Researcher: The target is the phosphotransferase system lactose/cellobiose-specific IIB subunit from Streptobacillus.

Target sequence: MKVLAVCGSGTGTSMILKTTMKKIVDKGIKIEIDTCTIDELSKKIEGVDIVVCSDKLAPKVDAKDKKLISVKNILDDVEVLEKLNETGLI

Starting minibinder: SRVRRLAERLLGLMLDVALRMRKGEDVVEEGEDILDELRDAVRNAREPYDRRYFQEDYNMFEQVVEAHKEKLAQ

A model of the two together, with the target as the first chain:
Amino acid sequence: MKVLAVCGSGTGTSMILKTTMKKIVDKGIKIEIDTCTIDELSKKIEGVDIVVCSDKLAPKVDAKDKKLISVKNILDDVEVLEKLNETGLI
Amino acid sequence: SRVRRLAERLLGLMLDVALRMRKGEDVVEEGEDILDELRDAVRNAREPYDRRYFQEDYNMFEQVVEAHKEKLAQ
């Protein structure tokens, strides 16, 4: 299961979100984590199962045929895990 | 470049403060200081790409600090 964290031009969002997802992996959930900017998304989205971003970025994210989840608090591993579970893919 | 070094420093500060927030530390002042630096970086940016870069980090981190304040108030 490959999860892609997307941020805008600034890299802070995806890097922080990566730390949140690493906490989920530490709990035994098997996901592969990658990050990109929104400009890189079209290049990286092939082979990805789930796209994750902040609620504020979500309207600008074209996840194509992939599942898109967005979160209010990118530090909140409970919220991120709940949204991941709602996709039915984990 | 000076902009790249600033971006790397601010990213490091945001990651450190975020880790401390996750541990339950009260780092509101540290978070607000980072927001001030990000705002200054936006104001001082000469290139549109750099301005967007810092503005997006500011908008994201403002929300992170607000969530931290809300959690501490519980």
């Amino acid at each position: 299961m490959k999860v892609l964290a997307v941020c805008g031009s600034g890299t802070g969002t995806s890097m922080i979100l990566k730390t949140t997802m690493k906490k989920i992996v530490d709990k035994g959930i098997k996901i592969e984590i990658d990050t990109c900017t929104i400009d890189e998304l079209s290049k990286k989205i092939e082979g990805v199962d789930i796209v994750v971003c902040s609620d504020k970025l979500a309207p600008k994210v074209d996840a194509k045929d992939k599942k898109l989840i967005s979160v209010k608090n990118i530090l909140d591993d409970v919220e991120v895990l709940e949204k991941l579970n709602e996709t039915g893919l984990i | 470049s000076r902009v790249r070094r600033l971006a790397e420093r601010l990213l490091g500060l945001m990651l450190d403060v975020a880790l401390r927030m996750r541990k339950g530390e009260d780092v509101v002042e540290e978070g607000e200081d980072i927001l001030d630096e990000l705002r200054d970086a936006v104001r001082n940016a000469r290139e549109p790409y750099d301005r967007r870069y810092f503005q997006e980090d500011y908008n994201m981190f403002e929300q992170v600090v607000e969530a931290h304040k809300e959690k501490l108030a519980q």

Modeller: All structures and binding changes here are computed predictions, not measurements.

Researcher: What's the verdict on binder glutamate 56 to tyrosine?

Modeller: Unfavourable, with weaker predicted binding. On helix 3, the glutamate hydrogen-bonds to the backbone of target loop residues Ser9 and Gly10. The tyrosine variant has no reliable placement, but an acid probably suits that backbone better.

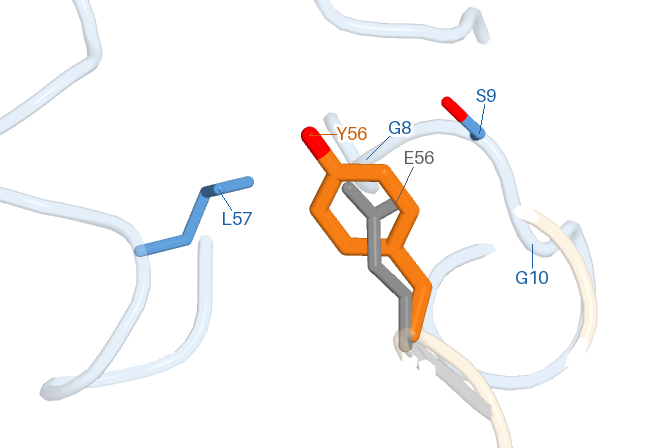
Glutamate 56 (gray) to tyrosine (orange), overlaid on the parent pose, with target Gly8, Ser9 and Gly10 in blue. Throughout, dashed lines are the polar contacts of just the one model drawn; some don't hold up in repeat predictions, and the text doesn't count them.

Researcher: Would alanine 67 to lysine give me a better binder?

Modeller: No, a worse one is predicted. This helix 3 alanine only grazes target Asn73, and the variant's pose is uncertain, so the contacts don't explain the loss.

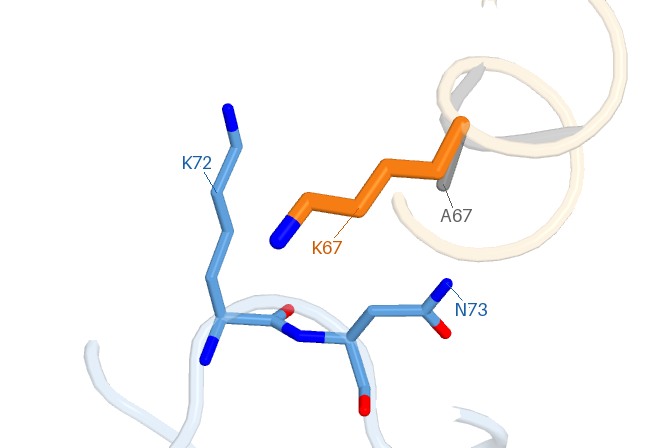
Alanine 67 to lysine, overlaid on the parent pose, with target Lys72 and Asn73.

Researcher: Leucine 15 to tyrosine, methionine 60 to arginine and glutamine 63 to histidine: good idea or bad?

Modeller: Bad idea; predicted binding drops sharply. Binder Leu15 rests against target Met15 and Ile16, binder Met60 against target Gly12, Thr13, Ile16 and Ile74, and binder Gln63 against target Lys56. No convincing pose emerges. Bulk and charge may disrupt largely nonpolar packing, but no single substitution can be blamed.

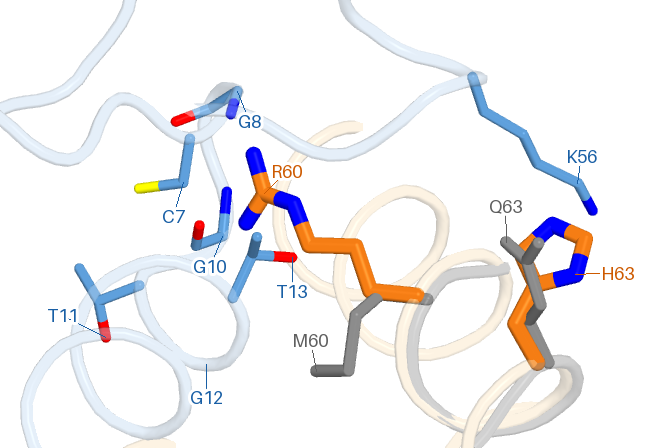
Methionine 60 to arginine and glutamine 63 to histidine, overlaid on the parent pose, with target Gly12, Thr13 and Lys56.

Researcher: Would leucine 11 to alanine make a stronger or weaker candidate?

Modeller: Much stronger, by prediction, so it becomes the parent sequence. This helix 1 position trades target Met15 for Thr11. Binder Met14 now meets target Gly12, binder Tyr53 hydrogen-bonds to the target's Thr11 backbone, and binder Arg52 pairs with target Asp39, though some helix 3 packing is lost. The smaller side chain may let the binder seat better.

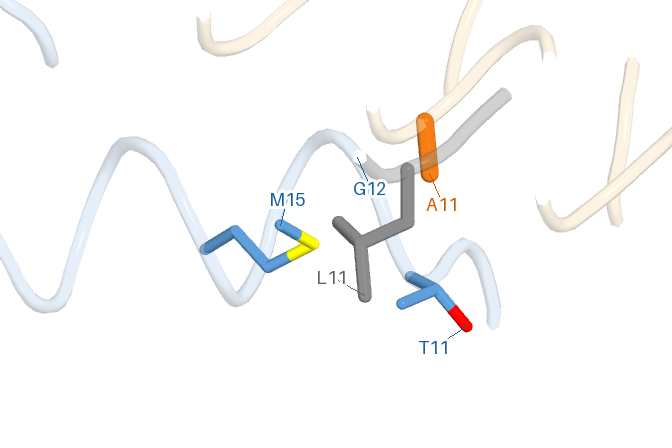
Leucine 11 to alanine, with target Thr11, Gly12 and Met15.

Researcher: What's the verdict on asparagine 59 to aspartate?

Modeller: Neutral. Predicted binding is about the same, so the parent sequence stays. Either side chain on helix 3 only brushes target Lys56, perhaps too lightly for the charge to matter.

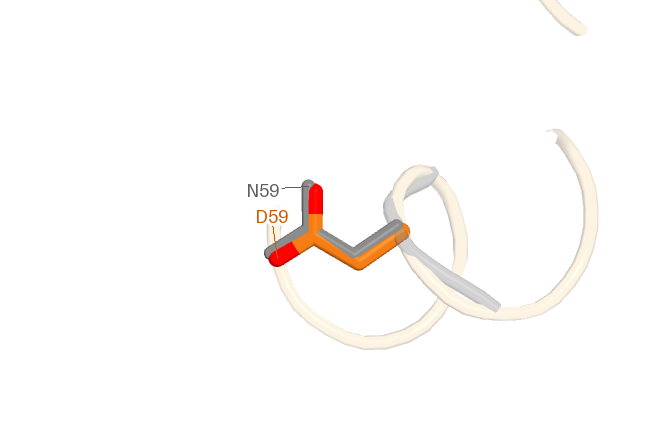
Asparagine 59 to aspartate, with no target residue near enough to show.

Researcher: Would ordering arginine 22 to glutamate give me a better binder?

Modeller: No, a worse one is expected. From helix 1, the arginine hydrogen-bonds to target Thr19, Thr20 and the Leu75 backbone. With glutamate, the binder sits differently, and this residue meets target Gly10 and Thr13. Arginine's reach and hydrogen-bond donors apparently outweigh repulsion from nearby target Lys23.

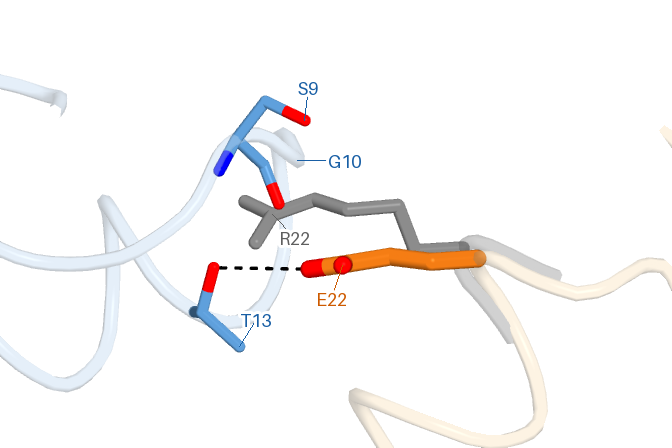
Arginine 22 to glutamate, the parent overlaid on the new pose, with target Ser9, Gly10 and Thr13.

Researcher: Asparagine 59 to aspartate, glutamine 63 to glutamate and alanine 67 to glycine: good idea or bad?

Modeller: Good idea; predicted affinity rises, and all three enter the parent sequence. Binder Asp59 settles against target Lys56, position 63 moves from that lysine to target Lys72, and the glycine loosens contact with target Asn73. Binder Arg52 loses its salt bridge. Acids near lysines plausibly help, but the aspartate alone is neutral and the other substitutions aren't isolated.

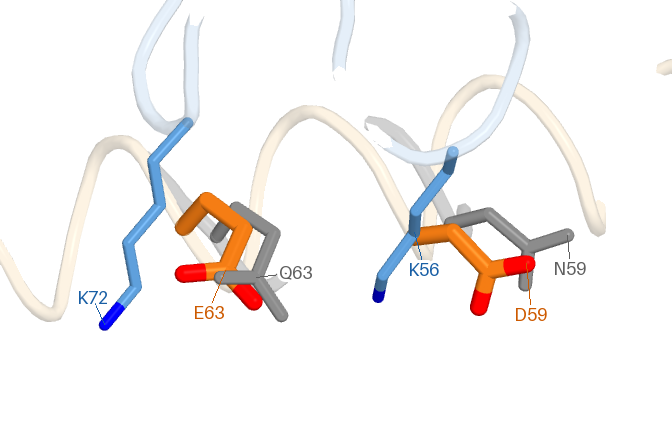
Glutamine 63 to glutamate and asparagine 59 to aspartate, with target Lys56 and Lys72.

Researcher: Would the valine 64 to alanine variant be stronger or weaker?

Modeller: Weaker, as modelled. The helix 3 valine leans on target Leu75, whereas alanine merely skims it and Asn73. The lost hydrophobic contact seems to outweigh a new salt bridge between binder Glu62 and target Lys56.

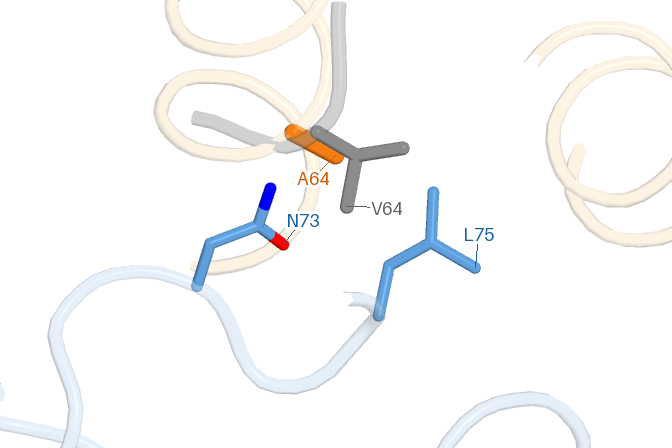
Valine 64 to alanine, with target Asn73 and Leu75.

Researcher: What's the verdict on aspartate 57 to tyrosine?

Modeller: Very unfavourable, with far weaker predicted binding. This helix 3 aspartate hydrogen-bonds to the target's Gly12 and Thr13 backbone and the Thr13 side chain. The tyrosine variant can't be placed confidently. A small carboxylate suits exposed amides at the start of a helix, a role an aromatic ring probably can't fill.

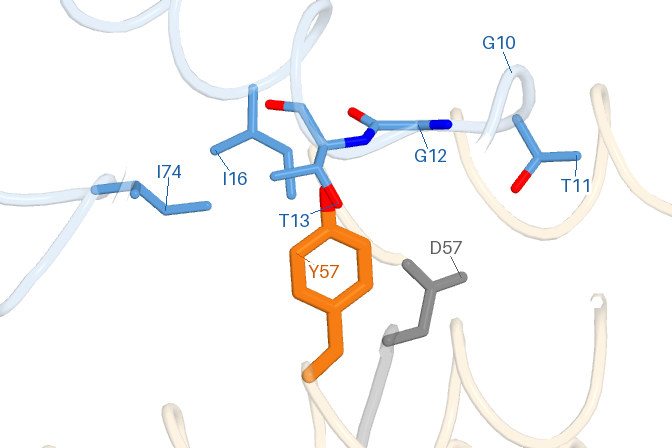
Aspartate 57 to tyrosine, with target Gly10, Thr11, Gly12 and Thr13.

Researcher: Would combining alanine 11 to asparagine, arginine 22 to aspartate and aspartate 57 to tyrosine give me a better binder?

Modeller: No, a far worse one is predicted. The pose changes: binder positions 11 and 57 leave the target's Gly10 to Thr13 stretch for Leu75, while binder position 22 leaves target Thr19 and Thr20 for Cys7, Gly8, Ser9 and Thr13. The tyrosine is very damaging alone, so the others' share is unclear.

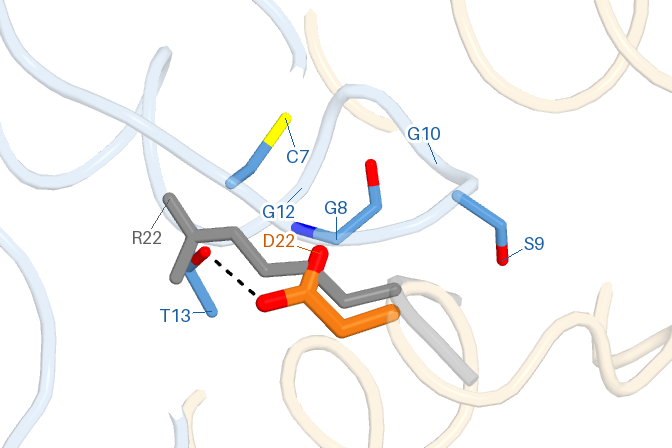
Arginine 22 to aspartate, the parent overlaid on the new pose, with target Cys7, Gly8, Ser9 and Thr13.

Researcher: Aspartate 57 to leucine: good idea or bad?

Modeller: Bad idea; computed binding falls steeply, with no dependable pose. Leucine resembles aspartate in shape, but its side chain can't accept hydrogen bonds from target Gly12 and Thr13. That suggests the carboxylate itself matters, beyond size.

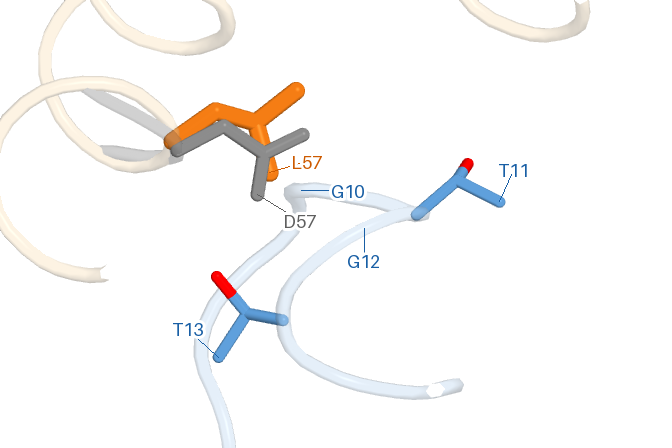
Aspartate 57 to leucine, overlaid on the parent pose, with target Gly10 through Thr13.

Researcher: Would glutamate 56 to aspartate make a stronger or weaker candidate?

Modeller: Stronger, by prediction, and it joins the parent sequence. Both acids hydrogen-bond to the side chain and backbone of target Ser9, but aspartate also nestles against target Gly8. Binder Arg52 regains target Asp39, and binder Glu62 and the Asp59 backbone engage target Lys56. The shorter acid may allow a closer fit.

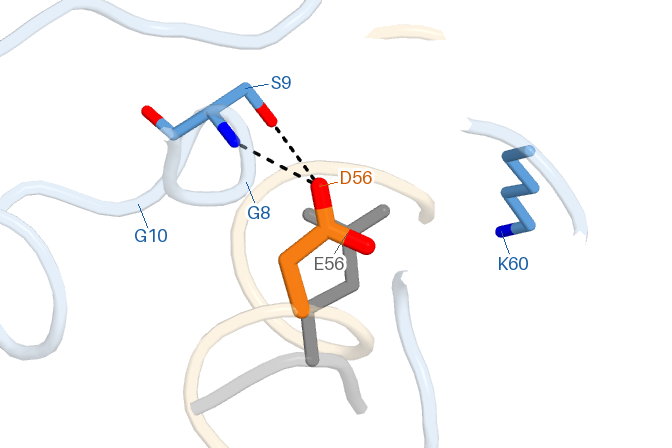
Glutamate 56 to aspartate, with target Gly8, Ser9 and Gly10.

Researcher: What's the verdict on aspartate 56 to tyrosine?

Modeller: Unfavourable, with weaker modelled binding. Tyrosine hydrogen-bonds to the target's Gly8 backbone and touches its Leu57, but gives up the bonds to Ser9. Binder Arg52 also loses its salt bridge. Again, this loop appears to prefer an acid.

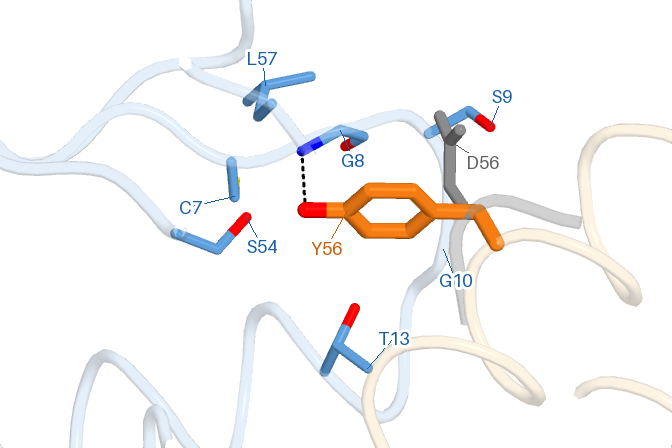
Aspartate 56 to tyrosine, with target Gly8, Ser9 and Leu57.

Researcher: Would ordering leucine 15 to isoleucine give me a better binder?

Modeller: No, an equivalent one is predicted, so leucine stays. From helix 1, both contact target Met15, and isoleucine adds target Ile16. Either hydrophobic shape seems adequate.

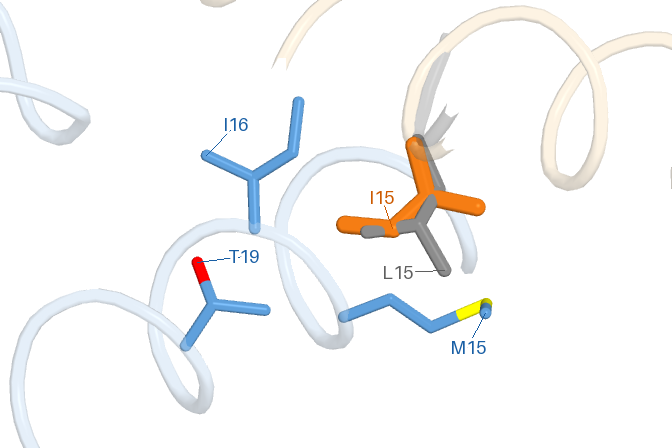
Leucine 15 to isoleucine, with target Met15, Ile16 and Thr19.

Researcher: Alanine 11 to threonine: good idea or bad?

Modeller: Neither, really. Predicted binding holds steady, and alanine stays. Threonine keeps the contact with target Thr11 and adds hydrogen bonds to it and the target's Gly12 backbone, without evident benefit. Being smaller than leucine may be what counts.

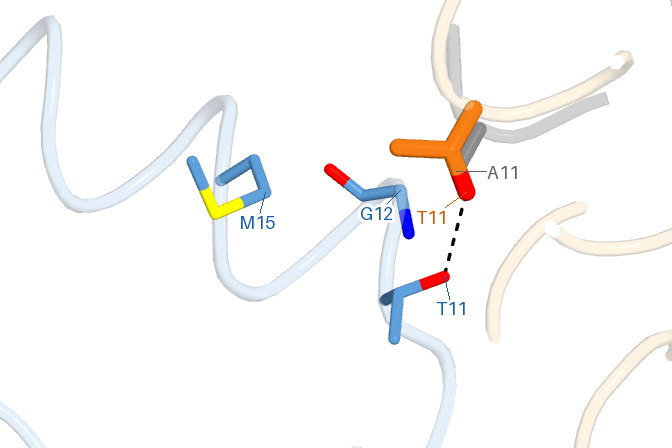
Alanine 11 to threonine, with target Thr11, Gly12 and Met15.

Researcher: Would a variant with alanine 18 to arginine, aspartate 57 to leucine and glutamate 62 to aspartate be stronger or weaker?

Modeller: Far weaker, by prediction, with no trustworthy pose. In the parent sequence, Ala18 on helix 1 fits against target Ile16 and Leu75, binder Asp57 grips the target backbone, and binder Glu62 pairs with target Lys56. The leucine alone causes a large loss, so the other two can't be judged.

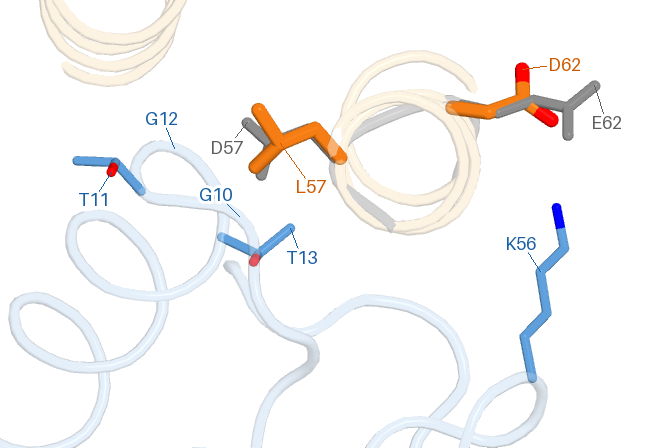
Aspartate 57 to leucine and glutamate 62 to aspartate, overlaid on the parent pose, with target Gly12, Thr13 and Lys56.

Researcher: What's the verdict on arginine 52 to leucine?

Modeller: Neutral. Predicted binding is essentially unchanged, and arginine stays. This helix 3 position exchanges its salt bridge to target Asp39 for a glancing contact with target Ser9, so the bridge looks dispensable.

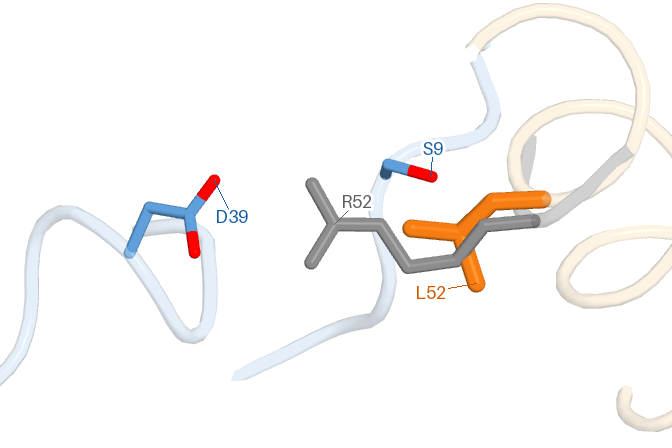
Arginine 52 to leucine, with target Ser9 and Asp39.

Researcher: Which design comes out best overall?

Modeller: The one carrying leucine 11 to alanine, glutamate 56 to aspartate, asparagine 59 to aspartate, glutamine 63 to glutamate and alanine 67 to glycine. Its predicted binding is far better than the starting design's.

Final sequence: SRVRRLAERLAGLMLDVALRMRKGEDVVEEGEDILDELRDAVRNAREPYDRRYFQDDYDMFEEVVEGHKEKLAQ

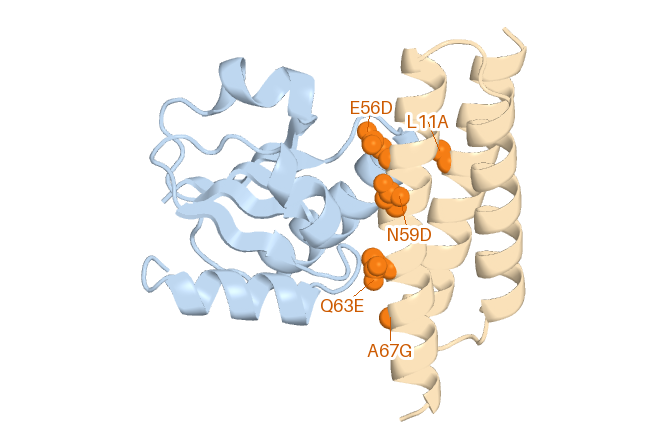
The final complex, with the target pale blue, the binder pale orange and the substituted side chains as orange spheres.

Researcher: What does this target want from a binder?

Modeller: The predictions favour short acids facing the target's Gly8 to Thr13 stretch: aspartate at binder position 57 above all, and also at 56. Nearby, they favour a small residue at binder position 11, alanine or threonine. They also favour binder Arg22 for reaching target Thr19, Thr20 and the Leu75 backbone.

Over target Met15, Ile16, Ile74 and Leu75, the favoured binder face is nonpolar, with valine at 64 and leucine or isoleucine at 15. Binder Ala18 and Met60 sit there too, though neither is varied alone. Acids facing target Lys56 and Lys72 look useful, but only on the evidence of combined substitutions.

The predictions argue against tyrosine or leucine at binder position 57, tyrosine at 56, leucine at 11, an acid at 22, alanine at 64 and lysine at 67.